# Minibinder design review: an MSMEG_6728 family protein

The target was an MSMEG_6728 family protein from Actinomycetes, possibly a single domain of it.

Target sequence: MQTFLPVPDLRASARALDSKRLGKQRIETLQIMRALTVPGYGWQHHPAVRMWRGYRPAVMAYQRETCDAWTDRGYADTCLEKTEAALALDPEDAAR

Starting binder sequence: NIIKEYLDSKEFRKFLKKLIKKKKGVDVEEVIKKLKNMSPKEFIEELKKLSGGKVEKKLSGMKLFLEDFEENPEFFEISDIQEIFDDLSYALNQ

Backbone model:
Amino acid sequence: MQTFLPVPDLRASARALDSKRLGKQRIETLQIMRALTVPGYGWQHHPAVRMWRGYRPAVMAYQRETCDAWTDRGYADTCLEKTEAALALDPEDAAR
Amino acid sequence: NIIKEYLDSKEFRKFLKKLIKKKKGVDVEEVIKKLKNMSPKEFIEELKKLSGGKVEKKLSGMKLFLEDFEENPEFFEISDIQEIFDDLSYALNQ
Repeated sequence: MQTFLPVPDLRASARALDSKRLGKQRIETLQIMRALTVPGYGWQHHPAVRMWRGYRPAVMAYQRETCDAWTDRGYADTCLEKTEAALALDPEDAAR
Repeated sequence: NIIKEYLDSKEFRKFLKKLIKKKKGVDVEEVIKKLKNMSPKEFIEELKKLSGGKVEKKLSGMKLFLEDFEENPEFFEISDIQEIFDDLSYALNQ
């Protein structure tokens, strides 16, 4: 969870990653969403998770871009649907 | 398989001794041998039994981690395994 930082262009950021790093990023983003929404999931005190607390739509938006980049390269992906399922467990995070 | 490698580590033995510390007649090495041959579901169920049901929510979360590992093992490192077990060990502190 070391290179996941917000950048102005999520699509460009995802597509700049080489395939090995992109593959790992999809899994790490899923893990962040689960840490935010699934009771008992690990890493809840991890700096990356704390940084994203309250920003679940942005996490989901980045995951869509990383998973799209992955499938555009011809690989299969199950992380997108799992991340959407984790978001659905606790969808309230709208800005007030 | 890096999970089987982790199960042989001093770190995992320390965790397991902590998990089973009040259970009579439990051989740590025999438990490790059994755990190495289990699916993620079986592994989590065995840990639930050994913990006496303690930290059950954390074990359910760990099941998700192990399933992701089984599907995509090439994207995990031994340090990822250590982190998830350290989280569980922390939760075992009352």

All structures and binding outcomes described here came from computation, and none was measured.

## Round 1

The replacements were F to L at position 75 and E to K at position 83. The binder's loop residue F75 had packed against target G23, K24, I27 and W70, while E83 had hydrogen-bonded to target W43. Predicted binding was essentially unchanged, so the starting sequence remained the working design. L75 kept G23, I27 and a backbone hydrogen bond to K24, and K83 lay against W43 without bonding to it. Neither the ring nor the acid appeared essential.

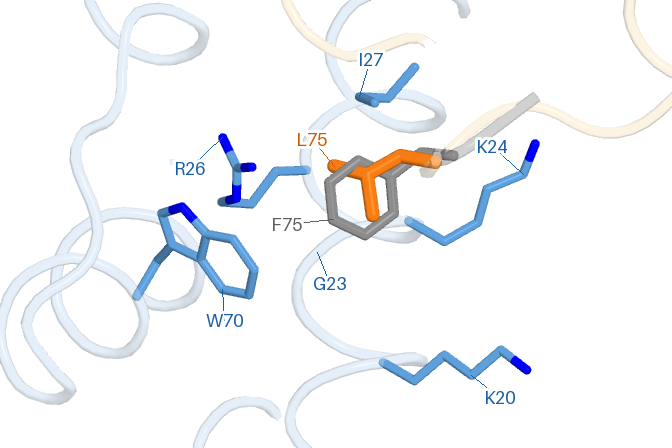
F to L at position 75 near target G23, K24, I27 and W70, with the old side chain gray, the new one orange and target residues blue. Each close-up shows one of several predicted models, with close polar atoms joined by dashes; a bond that most other predictions lack is treated as absent in the text.

## Round 2

This round combined D to Y at position 68, E to D at position 71 and F to P at position 75. Binder D68 had formed salt bridges with target R34 and K82, E71 had engaged T78 and K82, and F75 had covered the patch around I27. The variant was a far poorer predicted binder, with no reliable placement on the target. Removing a charge, shortening an acid or constraining the loop with proline could each have been responsible.

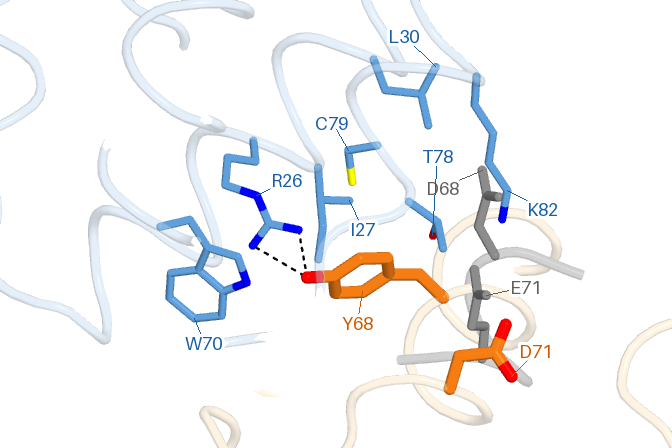
D to Y at position 68 and E to D at position 71, near target L30, T78 and K82.

## Round 3

F to M at position 75 alone replaced the ring lying against target G23, K24, I27 and W70. Predicted binding stayed about level, and F75 was retained. Like leucine, methionine preserved packing on G23 and I27 and the backbone bond to K24, suggesting that these mattered more than reaching W70.

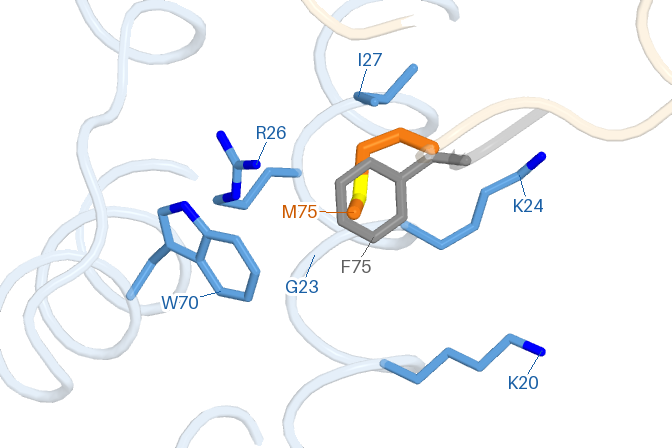
F to M at position 75, near target G23, K24, I27 and W70.

## Round 4

F to Y at position 76 added a hydroxyl to a binder loop residue resting on target I27. This was predicted to impair binding severely, and no dependable complex emerged. The ring may occupy a snug, nonpolar space where a hydroxyl lacks room or a partner.

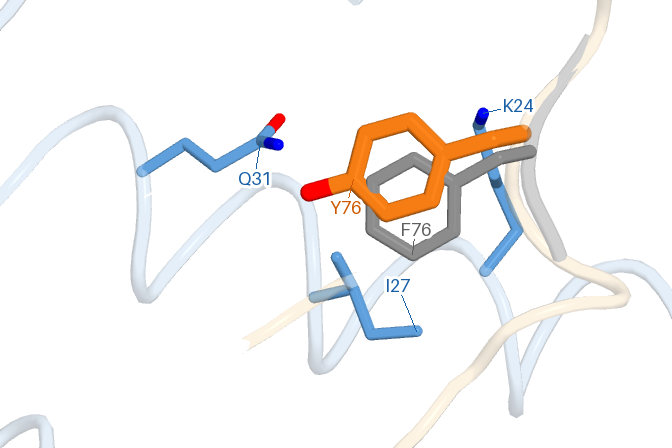
F to Y at position 76, overlaid on the earlier pose near target K24, I27 and Q31.

## Round 5

The binder received F to M at position 43, M to Y at position 62 and K to S at position 63. None of the old residues had consistently touched the target. Together they were predicted to diminish binding greatly. Y62 reached target G42 and W43, and binder F65 gained target Q31, while binder K58 lost target G40. These contacts did not explain so large a decline; the binder's own fold may have suffered.

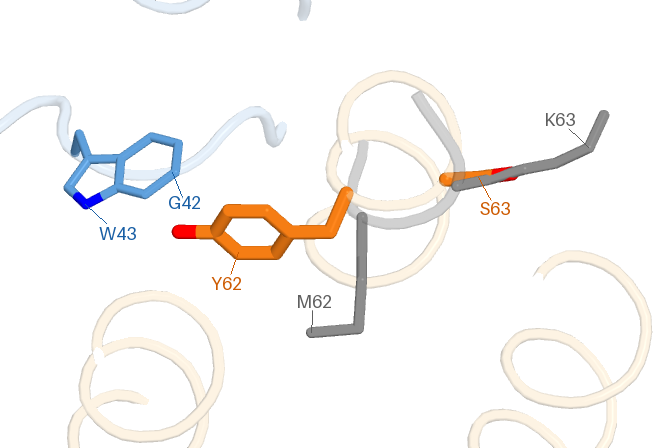
M to Y at position 62 and K to S at position 63, near target G42 and W43.

## Round 6

In binder helix 5, K to Y at position 58 accompanied G to V at position 61. K58 had rested on target G40, and G61 had grazed G40 and Y41. The result was a much poorer predicted binder whose position on the target was uncertain. Added bulk at either site may have kept the helix from approaching this target loop.

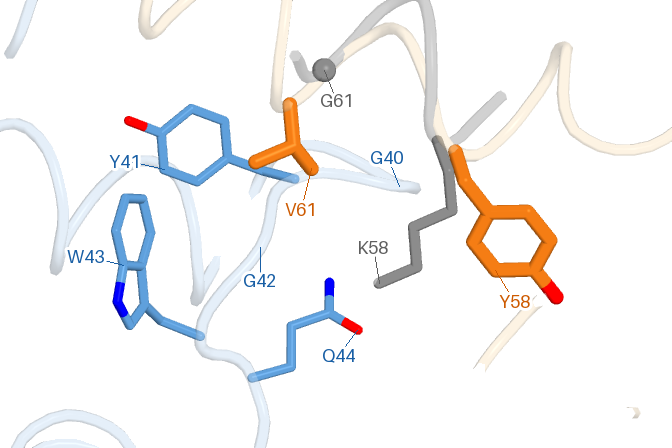
G to V at position 61 and K to Y at position 58, overlaid on the earlier pose near target G40, Y41 and G42.

## Round 7

Next came K to H at position 57 and L to T at position 64. Binder K57 had only brushed target P39 and G40, whereas L64 had packed against R34 and Y41. The pair was predicted to impair binding sharply and gave no trustworthy pose. Losing leucine's nonpolar reach was a plausible cause, though it was not tested separately.

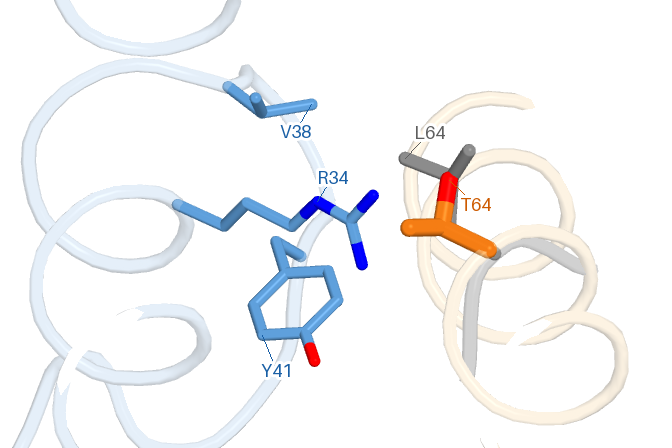
L to T at position 64, overlaid on the earlier pose near target R34, V38 and Y41.

## Round 8

K to N at position 58 was paired with I to L at position 78. Binder K58 had leaned on target G40, while I78 had no regular target partner. This was a better predicted binder and became the working design. N58 hydrogen-bonded to the G40 backbone, and binder D87 gained packing on target G42 and a bond to the W43 backbone. A short amide probably suited the accessible glycine backbone, although L78, still without steady contact, could have helped indirectly.

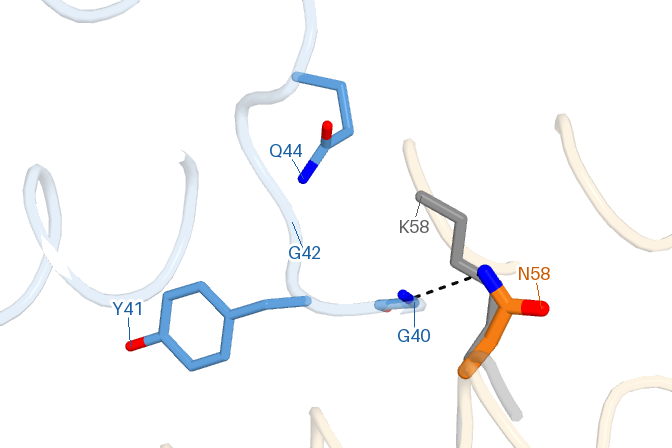
K to N at position 58, near target G40, Y41, G42 and Q44.

## Round 9

The replacements were L to Y at position 64, N to F at position 72 and F to Y at position 75. In the working design, L64 touched target R34, N72 touched I27, and F75 spanned G23, K24, I27 and W70. The set was predicted to diminish binding markedly. Y64 added target V38 and Y41, and F72 added C79, while Y75 lost W70. The rings may have fitted poorly despite their wider contacts, but no single cause stood out.

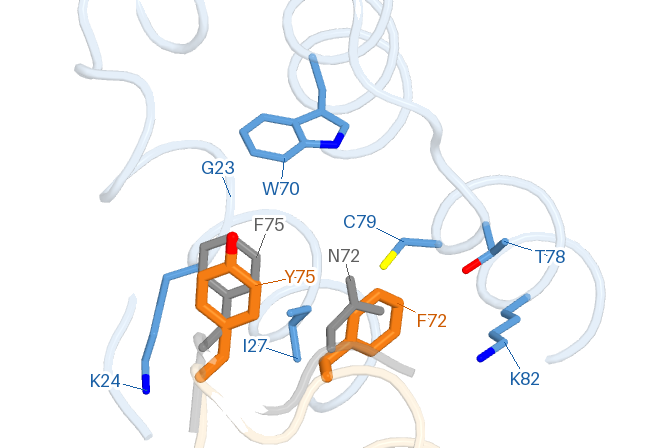
F to Y at position 75 and N to F at position 72, near target I27, W70 and C79.

## Round 10

E to K at position 71 and D to R at position 80 reversed binder charges that had paired with target K82 and K24, respectively. A far poorer predicted binder resulted, with no convincing bound arrangement. Positive side chains facing those lysines probably turned attraction into repulsion.

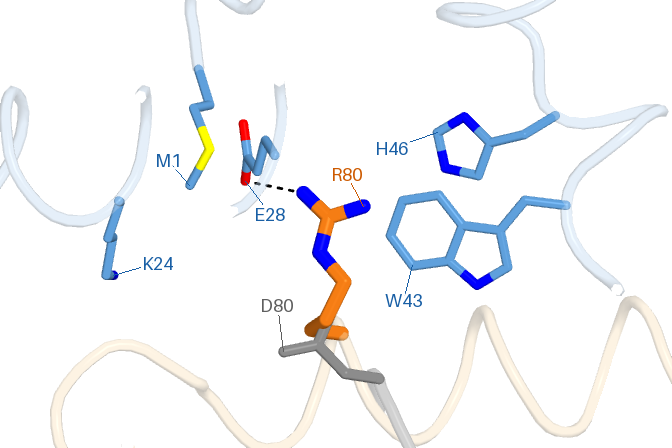
D to R at position 80, near target K24, E28 and W43.

## Round 11

N to E at position 72 changed a binder loop residue that had lain against target I27. It was predicted to improve binding and was carried forward. E72 formed a salt bridge with target R26, and binder F65 picked up target Y41. The gain belonged to this lone replacement, most likely because glutamate supplied the length and charge to engage the arginine.

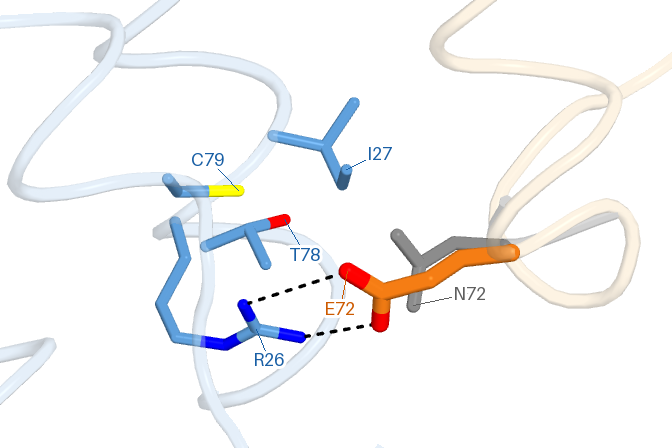
N to E at position 72, near target R26, I27, T78 and C79.

## Round 12

This round introduced V to I at position 28, F to Y at position 69 and I to F at position 84. Of these binder residues, only I84 had steadily touched the target, at W43. The combination was predicted to impair binding and was dropped. F84 spread across target Y41, G42 and W43, and hydrogen bonds appeared elsewhere, but W43 lost its packing with binder F65 and its bond to binder E83. Those losses, or changes within the binder, may have outweighed the gains.

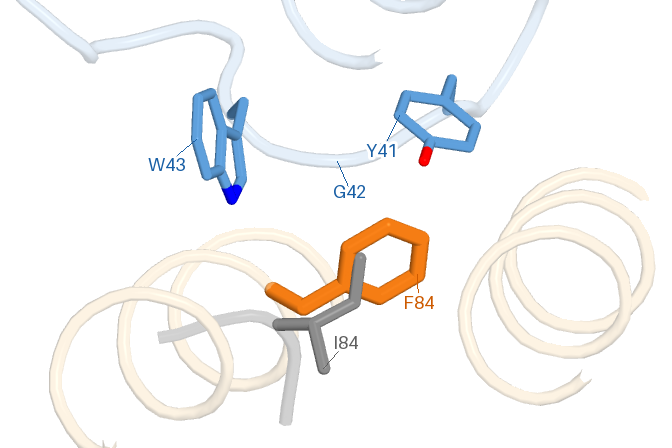
I to F at position 84, near target Y41, G42 and W43.

## Round 13

D to E at position 68 lengthened the binder acid bridging target R34 and K82. The variant was a poorer predicted binder. E68 kept the salt bridges and added packing on L30 and K82, while target Y41 traded binder F65 for L64. The extra methylene may have nudged helix 5 out of its preferred fit.

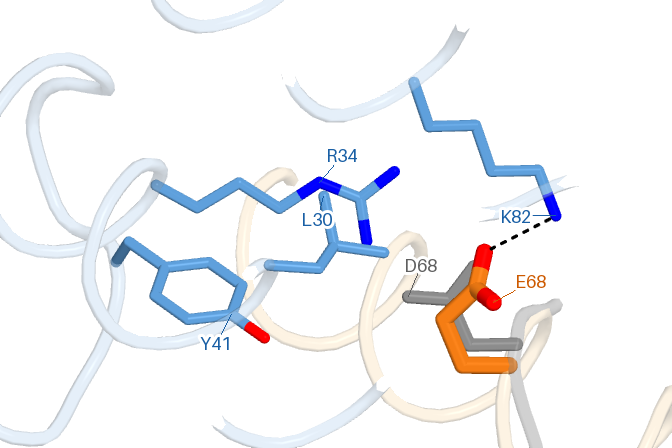
D to E at position 68, near target L30, R34, Y41 and K82.

## Round 14

The binder received K to L at position 63, I to Y at position 84 and L to I at position 88. Only I84 had a persistent partner, target W43. These replacements were predicted to boost binding, and all entered the working design. Y84 packed against target Y41 and W43 and hydrogen-bonded to the Y41 backbone, while binder D87 took over from E83 in packing on W43. I88 skimmed the same loop, and L63 made no steady contact. Tyrosine's ring and hydroxyl offered a likely explanation, but their contribution was not isolated.

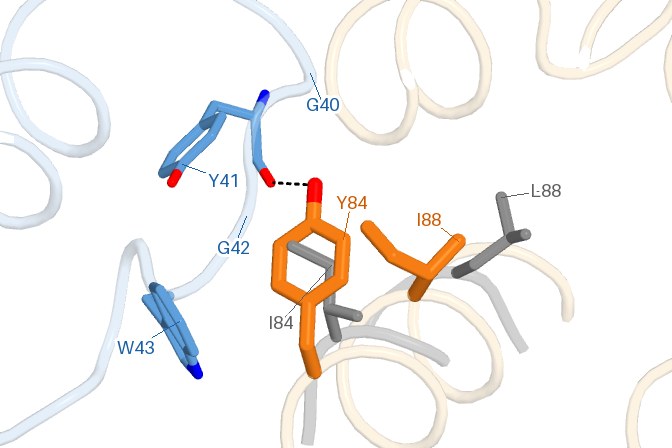
I to Y at position 84 and L to I at position 88, near target G40, Y41, G42 and W43.

## Round 15

F to Y at position 65, E to W at position 72 and F to Y at position 76 came together. Binder F65 had touched target W43, E72 had engaged R26 and I27, and F76 had rested on I27. They were predicted to diminish binding. The binder adopted a different pose, with Y65 on target K24 and neither W72 nor Y76 in stable contact. Loss of the loop's anchoring may have allowed the shift, consistent with rounds 4 and 11.

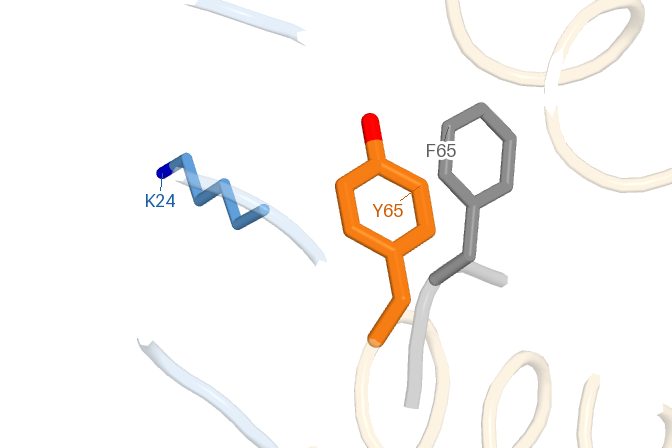
F to Y at position 65 near target K24, with the old binder overlaid on the new pose.

## Round 16

F to I at position 43 altered a residue in binder helix 4 with no lasting target contact. It produced a much poorer predicted binder. I43 also stayed off the interface, while binder Y84 moved its hydrogen bond from the backbone of target Y41 to that of G42. That small shift hardly explained the outcome. Taken with round 5, the result suggested that F43 supported the binder's fold.

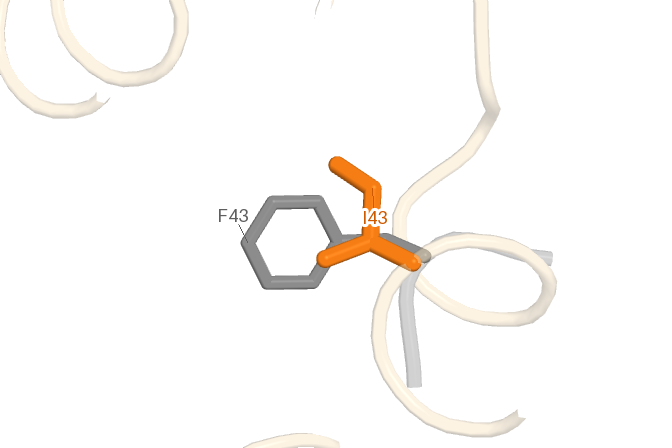
F to I at binder position 43, with no target residue near enough to show.

## Round 17

The replacements were N to I at position 58, L to E at position 64 and Y to H at position 84. Binder N58 and Y84 had bonded to the backbone of target G40 and Y41, respectively, and L64 had lain against R34 and Y41. The set was predicted to impair binding heavily. I58 scarcely reached G40, H84 bonded to the target G42 backbone instead, and binder F65 and D87 lost their packing on target W43. A new salt bridge from E64 to R34 apparently could not compensate.

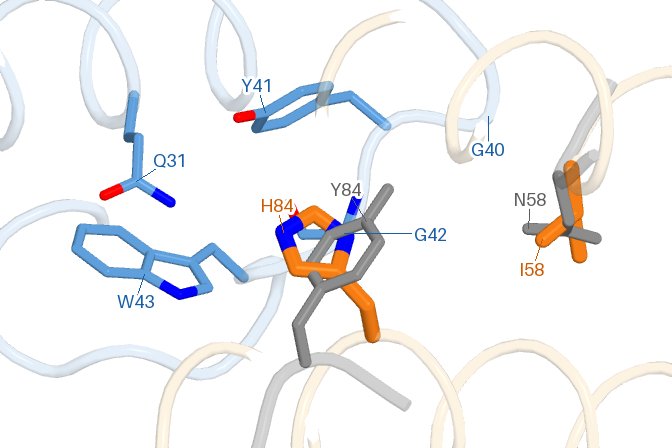
Y to H at position 84 and N to I at position 58, near target G40, Y41, G42 and W43.

## Round 18

This round combined K to N at position 57, L to R at position 64 and E to A at position 72. Binder K57 had grazed target P39 and G40, L64 had contacted R34 and Y41, and E72 had paired with R26. The changes were predicted to diminish binding steeply. N57 remained peripheral, R64 brought positive charge close to R34, and A72 lost the salt bridge. Repulsion and lost attraction probably both contributed.

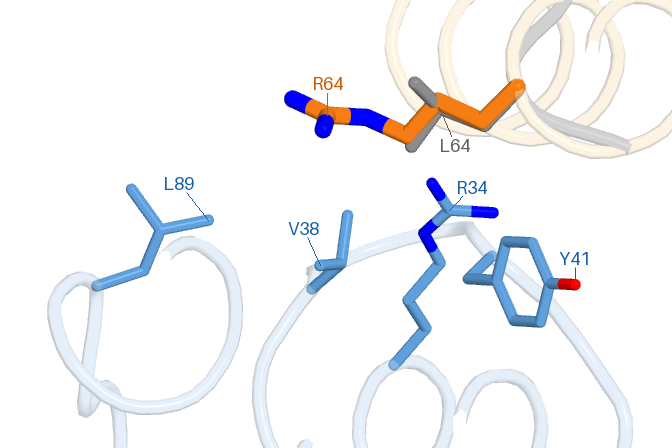
L to R at position 64, near target R34, V38 and Y41.

## The resulting design

The working design from round 14 was the best overall and a far better predicted binder than the start. It carried N58 and L78 from round 8, E72 from round 11, and L63, Y84 and I88 from round 14.

Final binder sequence: NIIKEYLDSKEFRKFLKKLIKKKKGVDVEEVIKKLKNMSPKEFIEELKKLSGGKVEKNLSGMLLFLEDFEEEPEFFELSDIQEYFDDISYALNQ

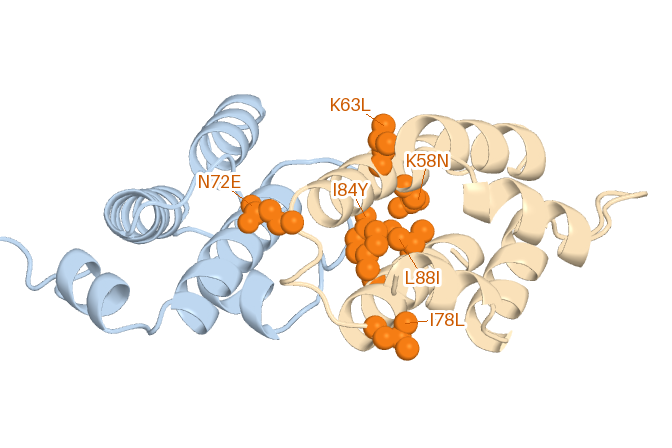
The whole final complex, with the target pale blue, the binder pale orange and side chains that differ from the start as orange spheres.

## What this target wants

The predictions favored binder acids facing the target's basic helical residues: D68 against R34 and K82, E71 against K82, E72 against R26, and D80 against K24. Length mattered too, with aspartate preferred to glutamate at position 68.

Around target I27, they favored nonpolar side chains. Binder position 75 accepted phenylalanine, leucine or methionine, whereas position 76 strongly preferred phenylalanine to tyrosine. Along the target loop from G40 to W43, the favored design bonded to the backbone through N58, Y84 and D87, with nonpolar packing from L64 and F65.

The predictions argued against replacing binder F43, despite its lack of target contact. On the less certain evidence of combined replacements, they also disfavored positive charge at positions 64, 71 and 80, added bulk at 58 and 61, and aromatic rings at 72. Additional contacts alone were no assurance of better predicted binding.